The target is a Uma2 family endonuclease from Rhodospirillales.

Target sequence: MAEPATPDGTPMDRAAFHAWCRSHGGRYERLAGRLVAMAPERRAHVRAKQALWLALRTALAAQGSPCEALVDGLTVEAGADTDFVPDVLIDCGPAAPGDIAAARPVVVAEVLSPGSRGVDTGYKLAGYAGVDSIAHYLIVDPDRPRLIHHARAEGGTWRTALVTGGRLWLDPPGVSLDVDALYA

Starting minibinder: MDTSGLSERQIRKLALYFYLQGQEKDAQKVYLKFKMDIDFLLSDELSEEDKATYGDADVVVIDTKISGI

A model of the two together, with the target as the first chain:
Amino acid sequence: MAEPATPDGTPMDRAAFHAWCRSHGGRYERLAGRLVAMAPERRAHVRAKQALWLALRTALAAQGSPCEALVDGLTVEAGADTDFVPDVLIDCGPAAPGDIAAARPVVVAEVLSPGSRGVDTGYKLAGYAGVDSIAHYLIVDPDRPRLIHHARAEGGTWRTALVTGGRLWLDPPGVSLDVDALYA
Amino acid sequence: MDTSGLSERQIRKLALYFYLQGQEKDAQKVYLKFKMDIDFLLSDELSEEDKATYGDADVVVIDTKISGI
Repeated sequence: MAEPATPDGTPMDRAAFHAWCRSHGGRYERLAGRLVAMAPERRAHVRAKQALWLALRTALAAQGSPCEALVDGLTVEAGADTDFVPDVLIDCGPAAPGDIAAARPVVVAEVLSPGSRGVDTGYKLAGYAGVDSIAHYLIVDPDRPRLIHHARAEGGTWRTALVTGGRLWLDPPGVSLDVDALYA
Repeated sequence: MDTSGLSERQIRKLALYFYLQGQEKDAQKVYLKFKMDIDFLLSDELSEEDKATYGDADVVVIDTKISGI
């Protein structure tokens, strides 16, 4: 029996978080043990994440990759106290239909929303950096051709680029993202 | 800010720098690691590592080193 979690910010463990999500409407993340409800999204936000998902899925298929591109819903477990739900991810781990978390996320992507500047993206970079399998964190502006690429580098460091066109190489998993087409 | 005399690449690096500063959640770990001398930020050369990653992409890179969380 799943234990109900309190919405008043009382810390909960991952099992309680999963039980909450199964029994309550809406979409949630868990940040430092606290539930955070995810806001409704603008049409531009939805369109951008669908376009990104389709581009990544197509690139993976062209490579014959065993990795899977996913949109919404699947969590990324970031340490013991945090569960993010990225807008798009590539999972390169073994998968089962009953999974609610990515097994080995390699790429995670978030589409900007009006309330997510600064706080969300900086906090999420730190959290995603702690997930060893993640090599790329993408931040996509839904309103203009601007994509922030955070790439894991040697020695536990990260490099950051602003990409406004052309093709972006994501390795792993070894796919090319056509940024011009994404914003077409 | 006065951008006269700056190349398009230099202007985009400044935009990236200011964008990344806005991502700070009072978690100065990220902000301080992105804080760089403005003259270094205005360099328009890619490192060899960046050339291998980005090739001919329309890109600007800030050489940032985020160690640990």

All structures and effects on binding described here are computational predictions, not measurements.

The first candidate is D50L + I69M. The binder's Asp50, in helix 2, forms a salt bridge with target Arg159, while its terminal Ile69 grazes target Ala126 and Gly130. With these mutations, the complex is predicted to form less readily, so the starting design remains the running best. No reliable pose emerges. Leucine may be a poor neighbor for the charged arginine, but either mutation could be responsible.

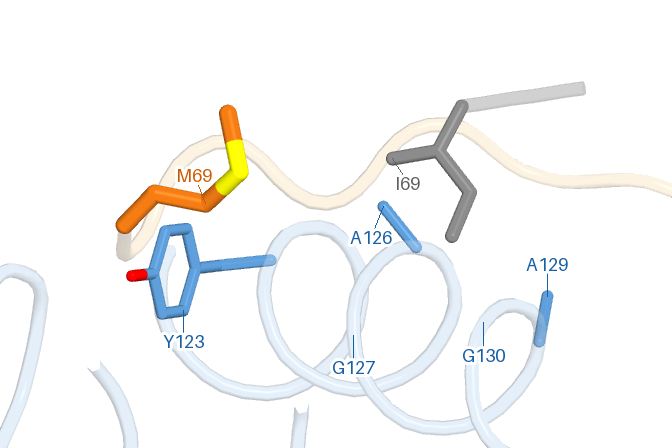
I69M laid onto the earlier pose near target Ala126, Ala129 and Gly130, with the old side chain gray, the new one orange and target residues blue. Each close-up shows one of several predicted models, with close polar atoms joined by dashes; the description keeps to bonds found in a majority of the models.

V60K + T64R alters strand 2, where binder Val60 and Thr64 hydrogen-bond to the backbone of target Leu162 and Trp158, respectively. I read the prediction as a loss for binding. The new contacts are uncertain, but both mutations remove β-branched residues, which generally favor an extended strand.

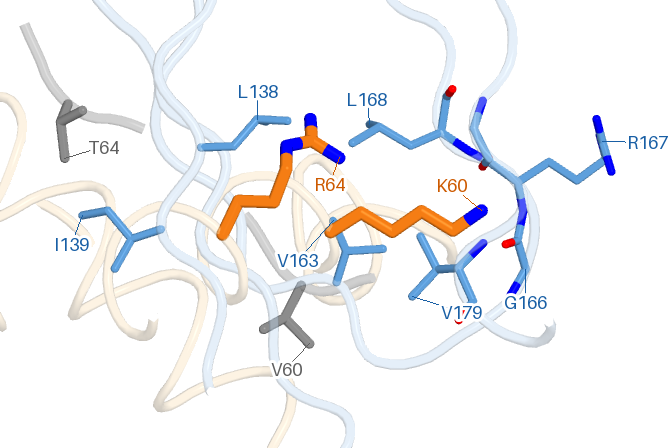
T64R and V60K laid onto the earlier pose, with target residues including Ile139, Val163 and Leu168.

D50N takes the charge off binder Asp50, the partner of target Arg159, while keeping its size. The substitution is neutral for predicted affinity and is not kept. Although the pose is uncertain, this suggests that a polar residue can serve here without a salt bridge.

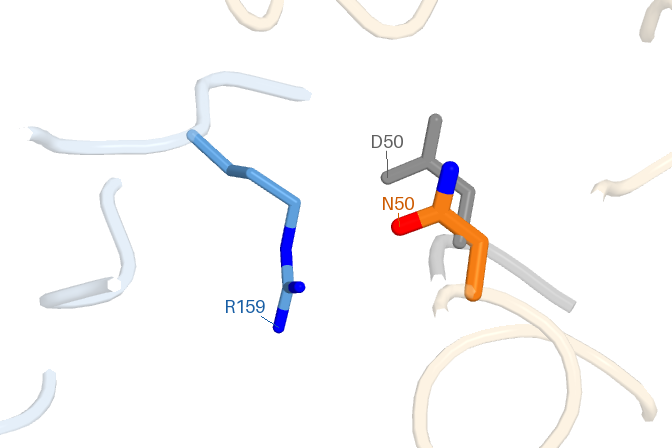
D50N beside target Arg159.

D58T changes a strand 2 aspartate that pairs with the backbone of target Thr164 and Gly165 and makes further hydrogen bonds to Thr164. It is likely a wash for modelled binding, and the starting design stays. Threonine keeps the backbone pairing but loses the additional bonds, and the pose shifts, trading some helix contacts for others. The main chain seems to do most of the work here.

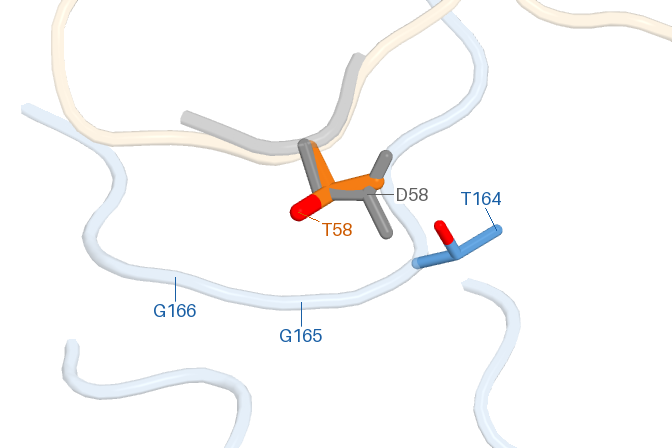
D58T beside target Thr164, Gly165 and Gly166.

Next is Y19Q + E49D + V59M. Binder Tyr19, in helix 1, rests on target Ile148; Glu49, in helix 2, pairs with target Arg159; and Val59, in strand 2, lies against target Ala161 and Val163. Predicted affinity declines from the running best, and the binder cannot be placed reliably. A lost aromatic surface, a shorter acid or a crowded strand could each contribute.

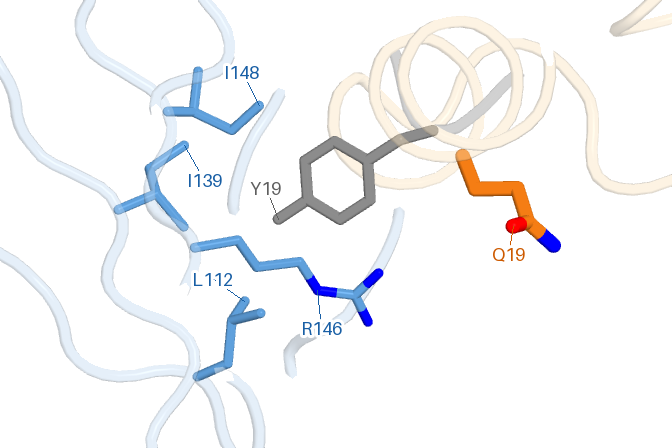
Y19Q near target Leu112, Ile139, Arg146 and Ile148.

E24R + V60F replaces a helix 1 glutamate with no steady target contact and the valine paired with target Leu162. The computed consequence is weakened binding, with no dependable pose. I suspect the bulky ring on the strand, though the charge reversal cannot be excluded.

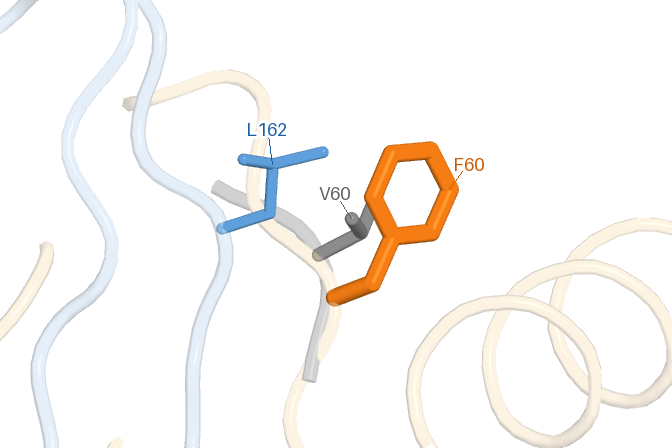
V60F beside target Leu162.

In L6M + T53I + V59A, binder Leu6 is a loop residue without steady target contact, Thr53 in helix 2 brushes target His149 and Trp169, and Val59 lies on target Ala161 and Val163. Upon these mutations, the complex is predicted to form more readily, and this candidate becomes the running best. Met6 still makes no steady contact, Ile53 adds a light touch on target Leu168, and Ala59 retains only Val163. The pose shifts: binder Tyr54 reaches target Val163, while binder Arg12 and Gln23 lose their hydrogen bonds to target Thr164 and Thr121. A smaller residue at 59 and a greasier one at 53 may help helix 2 settle, but their contributions cannot be separated.

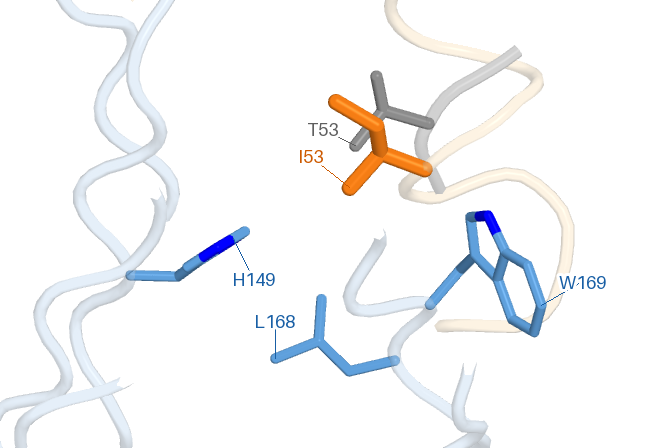
T53I near target His149, Leu168 and Trp169.

On this new background, V60L lengthens the strand residue whose backbone pairs with target Leu162. To my eye, this is a loss for predicted binding. There is no trustworthy pose, but lysine, phenylalanine and now leucine alone have all accompanied declines, consistent with a preference for compact, β-branched valine.

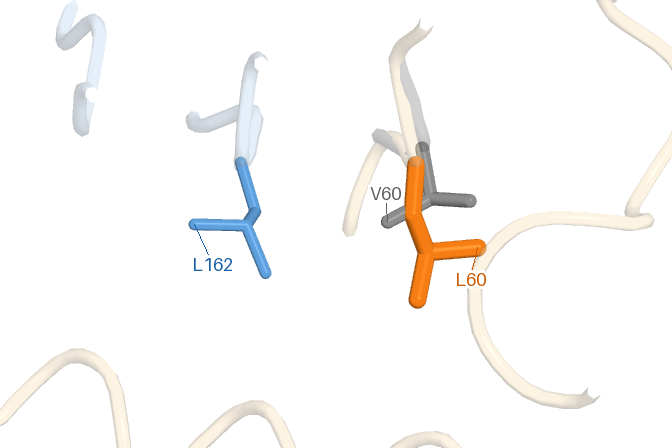
V60L beside target Leu162.

L20Q + D56N + D58T changes binder Leu20, which leans from helix 1 onto target Thr160, along with loop residue Asp56, backbone-bonded to target Arg167, and Asp58, paired with target Thr164 and Gly165. The substitutions sharply reduce predicted affinity and leave the pose unresolved. D58T was neutral on the earlier background, so suspicion falls on the lost hydrophobic contact at 20 or the altered loop.

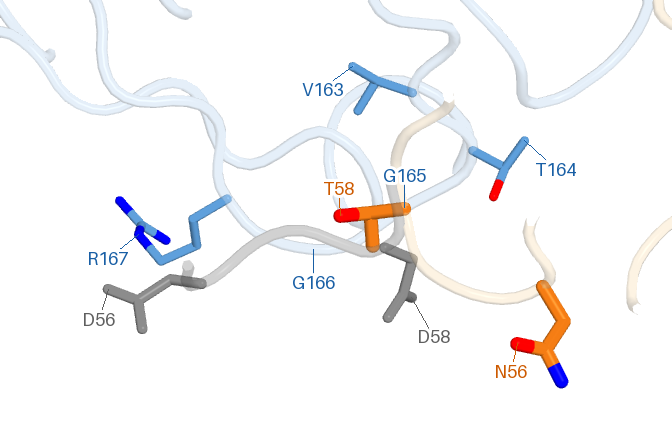
D58T and D56N along target Val163 through Arg167.

Y54F removes the hydroxyl from a helix 2 tyrosine that hydrogen-bonds to target His149 and nestles against it, Ala161, Val163 and Leu168. It is likely a setback for modelled binding. The new contacts are unclear, but since the ring is preserved, the missing hydrogen bond is the simplest explanation.

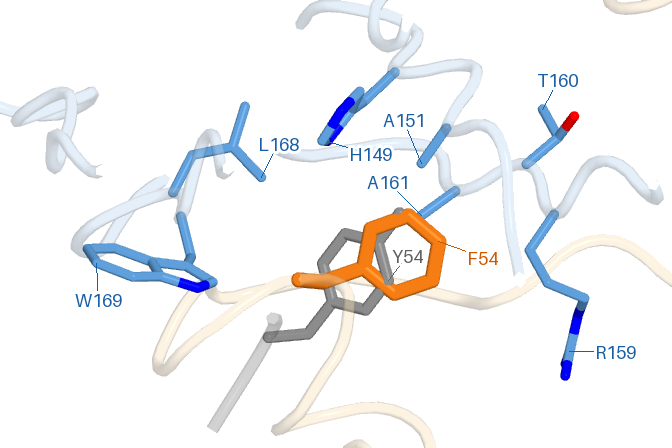
Y54F among target residues including His149, Ala161 and Leu168.

A57L enlarges a strand 2 alanine whose backbone bonds to that of target Arg167. Predicted affinity falls far below the running best. Without a credible pose, I can only infer that leucine lacks room where the two backbones approach.

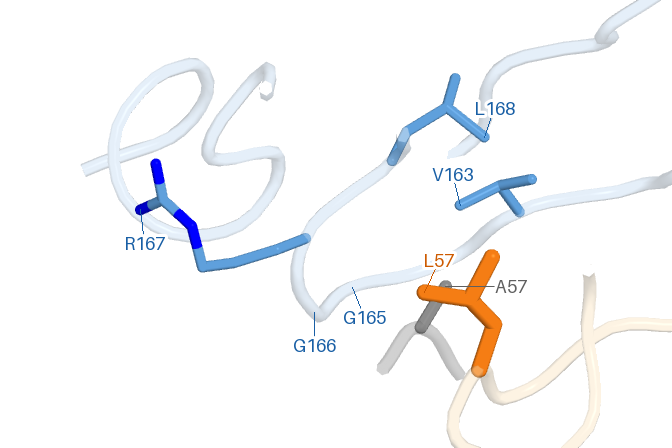
A57L near target Val163, Gly166, Arg167 and Leu168.

Q23H replaces a helix 1 glutamine that, in the running best, only skims target Gly118. The expected consequence is preserved binding, and the mutation is not carried forward. Histidine makes the same glancing contact, which probably explains the indifference.

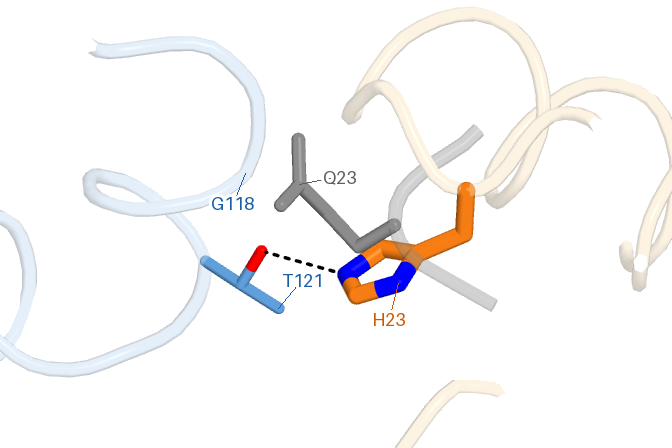
Q23H near target Gly118 and Thr121, with the old binder laid onto the new pose.

L20K + D56L + I62N affects binder Leu20, resting on target Thr160, and binder Asp56 and Ile62, whose backbones pair with target Arg167 and Thr160, respectively. With these mutations, the complex is predicted to form far less readily, and no convincing pose appears. Polar replacements for hydrophobic residues in helix 1 and strand 2 are plausible causes. However, both candidates that change Leu20 also change Asp56, so neither position can be singled out.

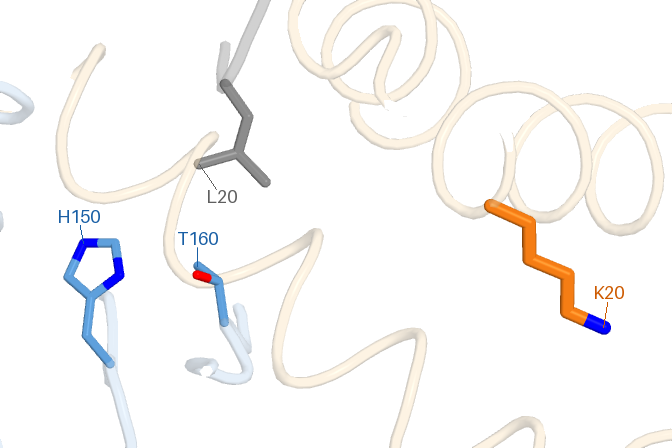
L20K laid onto the earlier pose near target His150 and Thr160.

S47D + D63K puts an acid in a binder loop with no steady target contact and reverses the charge of Asp63 in strand 2, which now only grazes target Trp158 and Arg159. As I see it, this is a large gain for predicted binding, and the pair joins the running best. Asp47 forms a salt bridge with target Arg159, and Lys63 lies against that same arginine. The pose shifts, restoring the hydrogen bonds of binder Arg12 and Gln23, while binder Tyr54 leaves target Val163. Relocating the acid may seat the binder better, though neither mutation is tested alone.

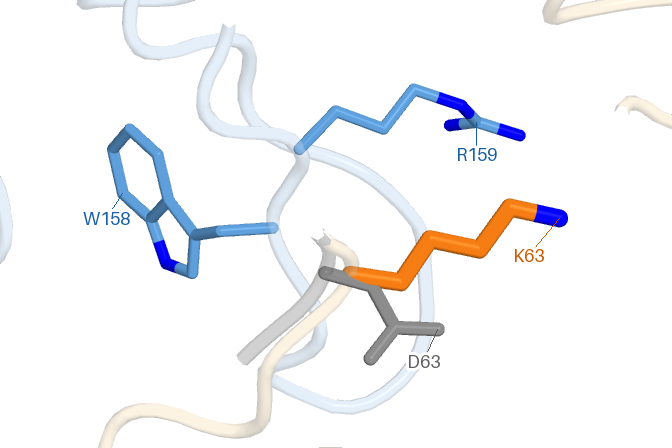
D63K beside target Trp158 and Arg159.

T64S removes a methyl group from the strand 2 threonine that pairs with the backbone of target Trp158. The substitution greatly reduces predicted affinity, and the binder's placement becomes uncertain. Serine keeps a hydroxyl but, like the earlier arginine, lacks β-branching, so threonine may matter for holding the strand in shape.

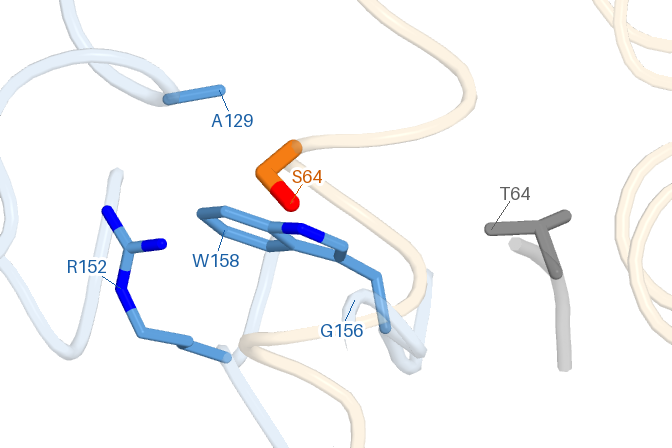
T64S laid onto the earlier pose near target Ala129, Arg152, Gly156 and Trp158.

L41E puts a charge on a binder loop residue that lightly touches target Thr157. It is likely a large improvement in modelled binding and becomes the running best. Glu41 has no steady target contact. Elsewhere, binder Ile66 gains packing against target Ala129, while binder Met36 leaves target Ala126, and target Arg159 loses its salt bridge to Asp47 and its packing with Asp50. These contacts do not explain the size of the gain.

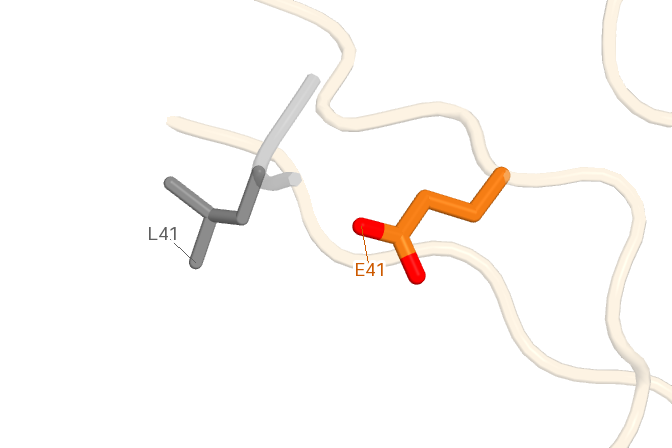
L41E with the old binder laid onto the new pose and no target residue close enough to draw.

The best design overall carries L6M + L41E + S47D + T53I + V59A + D63K. It is predicted to bind far better than the start, with a confidently modelled interface.

Final sequence: MDTSGMSERQIRKLALYFYLQGQEKDAQKVYLKFKMDIDFELSDELDEEDKAIYGDADAVVIKTKISGI

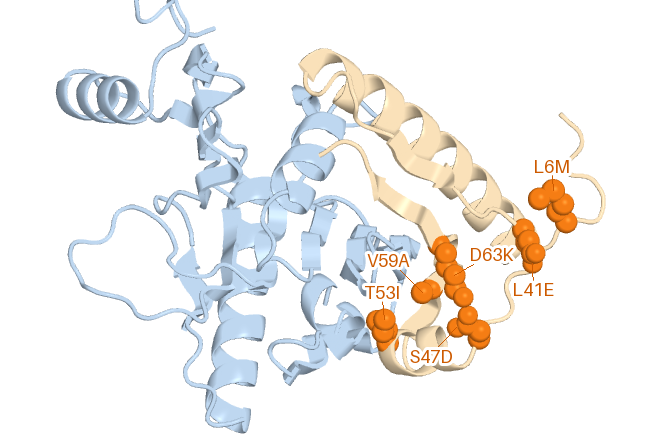
The whole final complex, with the target pale blue, the binder pale orange and side chains that differ from the start as orange spheres.

The predictions favor a binder that pairs its backbone along the target from Gly156 to Trp169, chiefly through strand 2. That strand does best with small Ala57 and β-branched Val60 and Thr64, and the best design also has alanine at 59 and isoleucine at 62. Beside it, binder Tyr54 supplies a ring for packing and a hydroxyl for target His149. Helix 1 lays hydrophobic Leu16, Tyr19 and Leu20 over target Ile148 and Thr160 to Leu162, while binder Gln23 and Asp26 offer hydrogen bonds around target Thr121. Target Arg159 is met by the binder's acidic Glu49 and Asp50, although the charge at 50 appears dispensable.

The predictions also favor Glu41 and the combination of Asp47 with Lys63, for reasons that direct contacts do not settle. They argue against adding bulk at binder positions 57 or 60, giving up branching at 64, removing the hydroxyl at 54 and, less certainly, making positions 20 or 62 polar.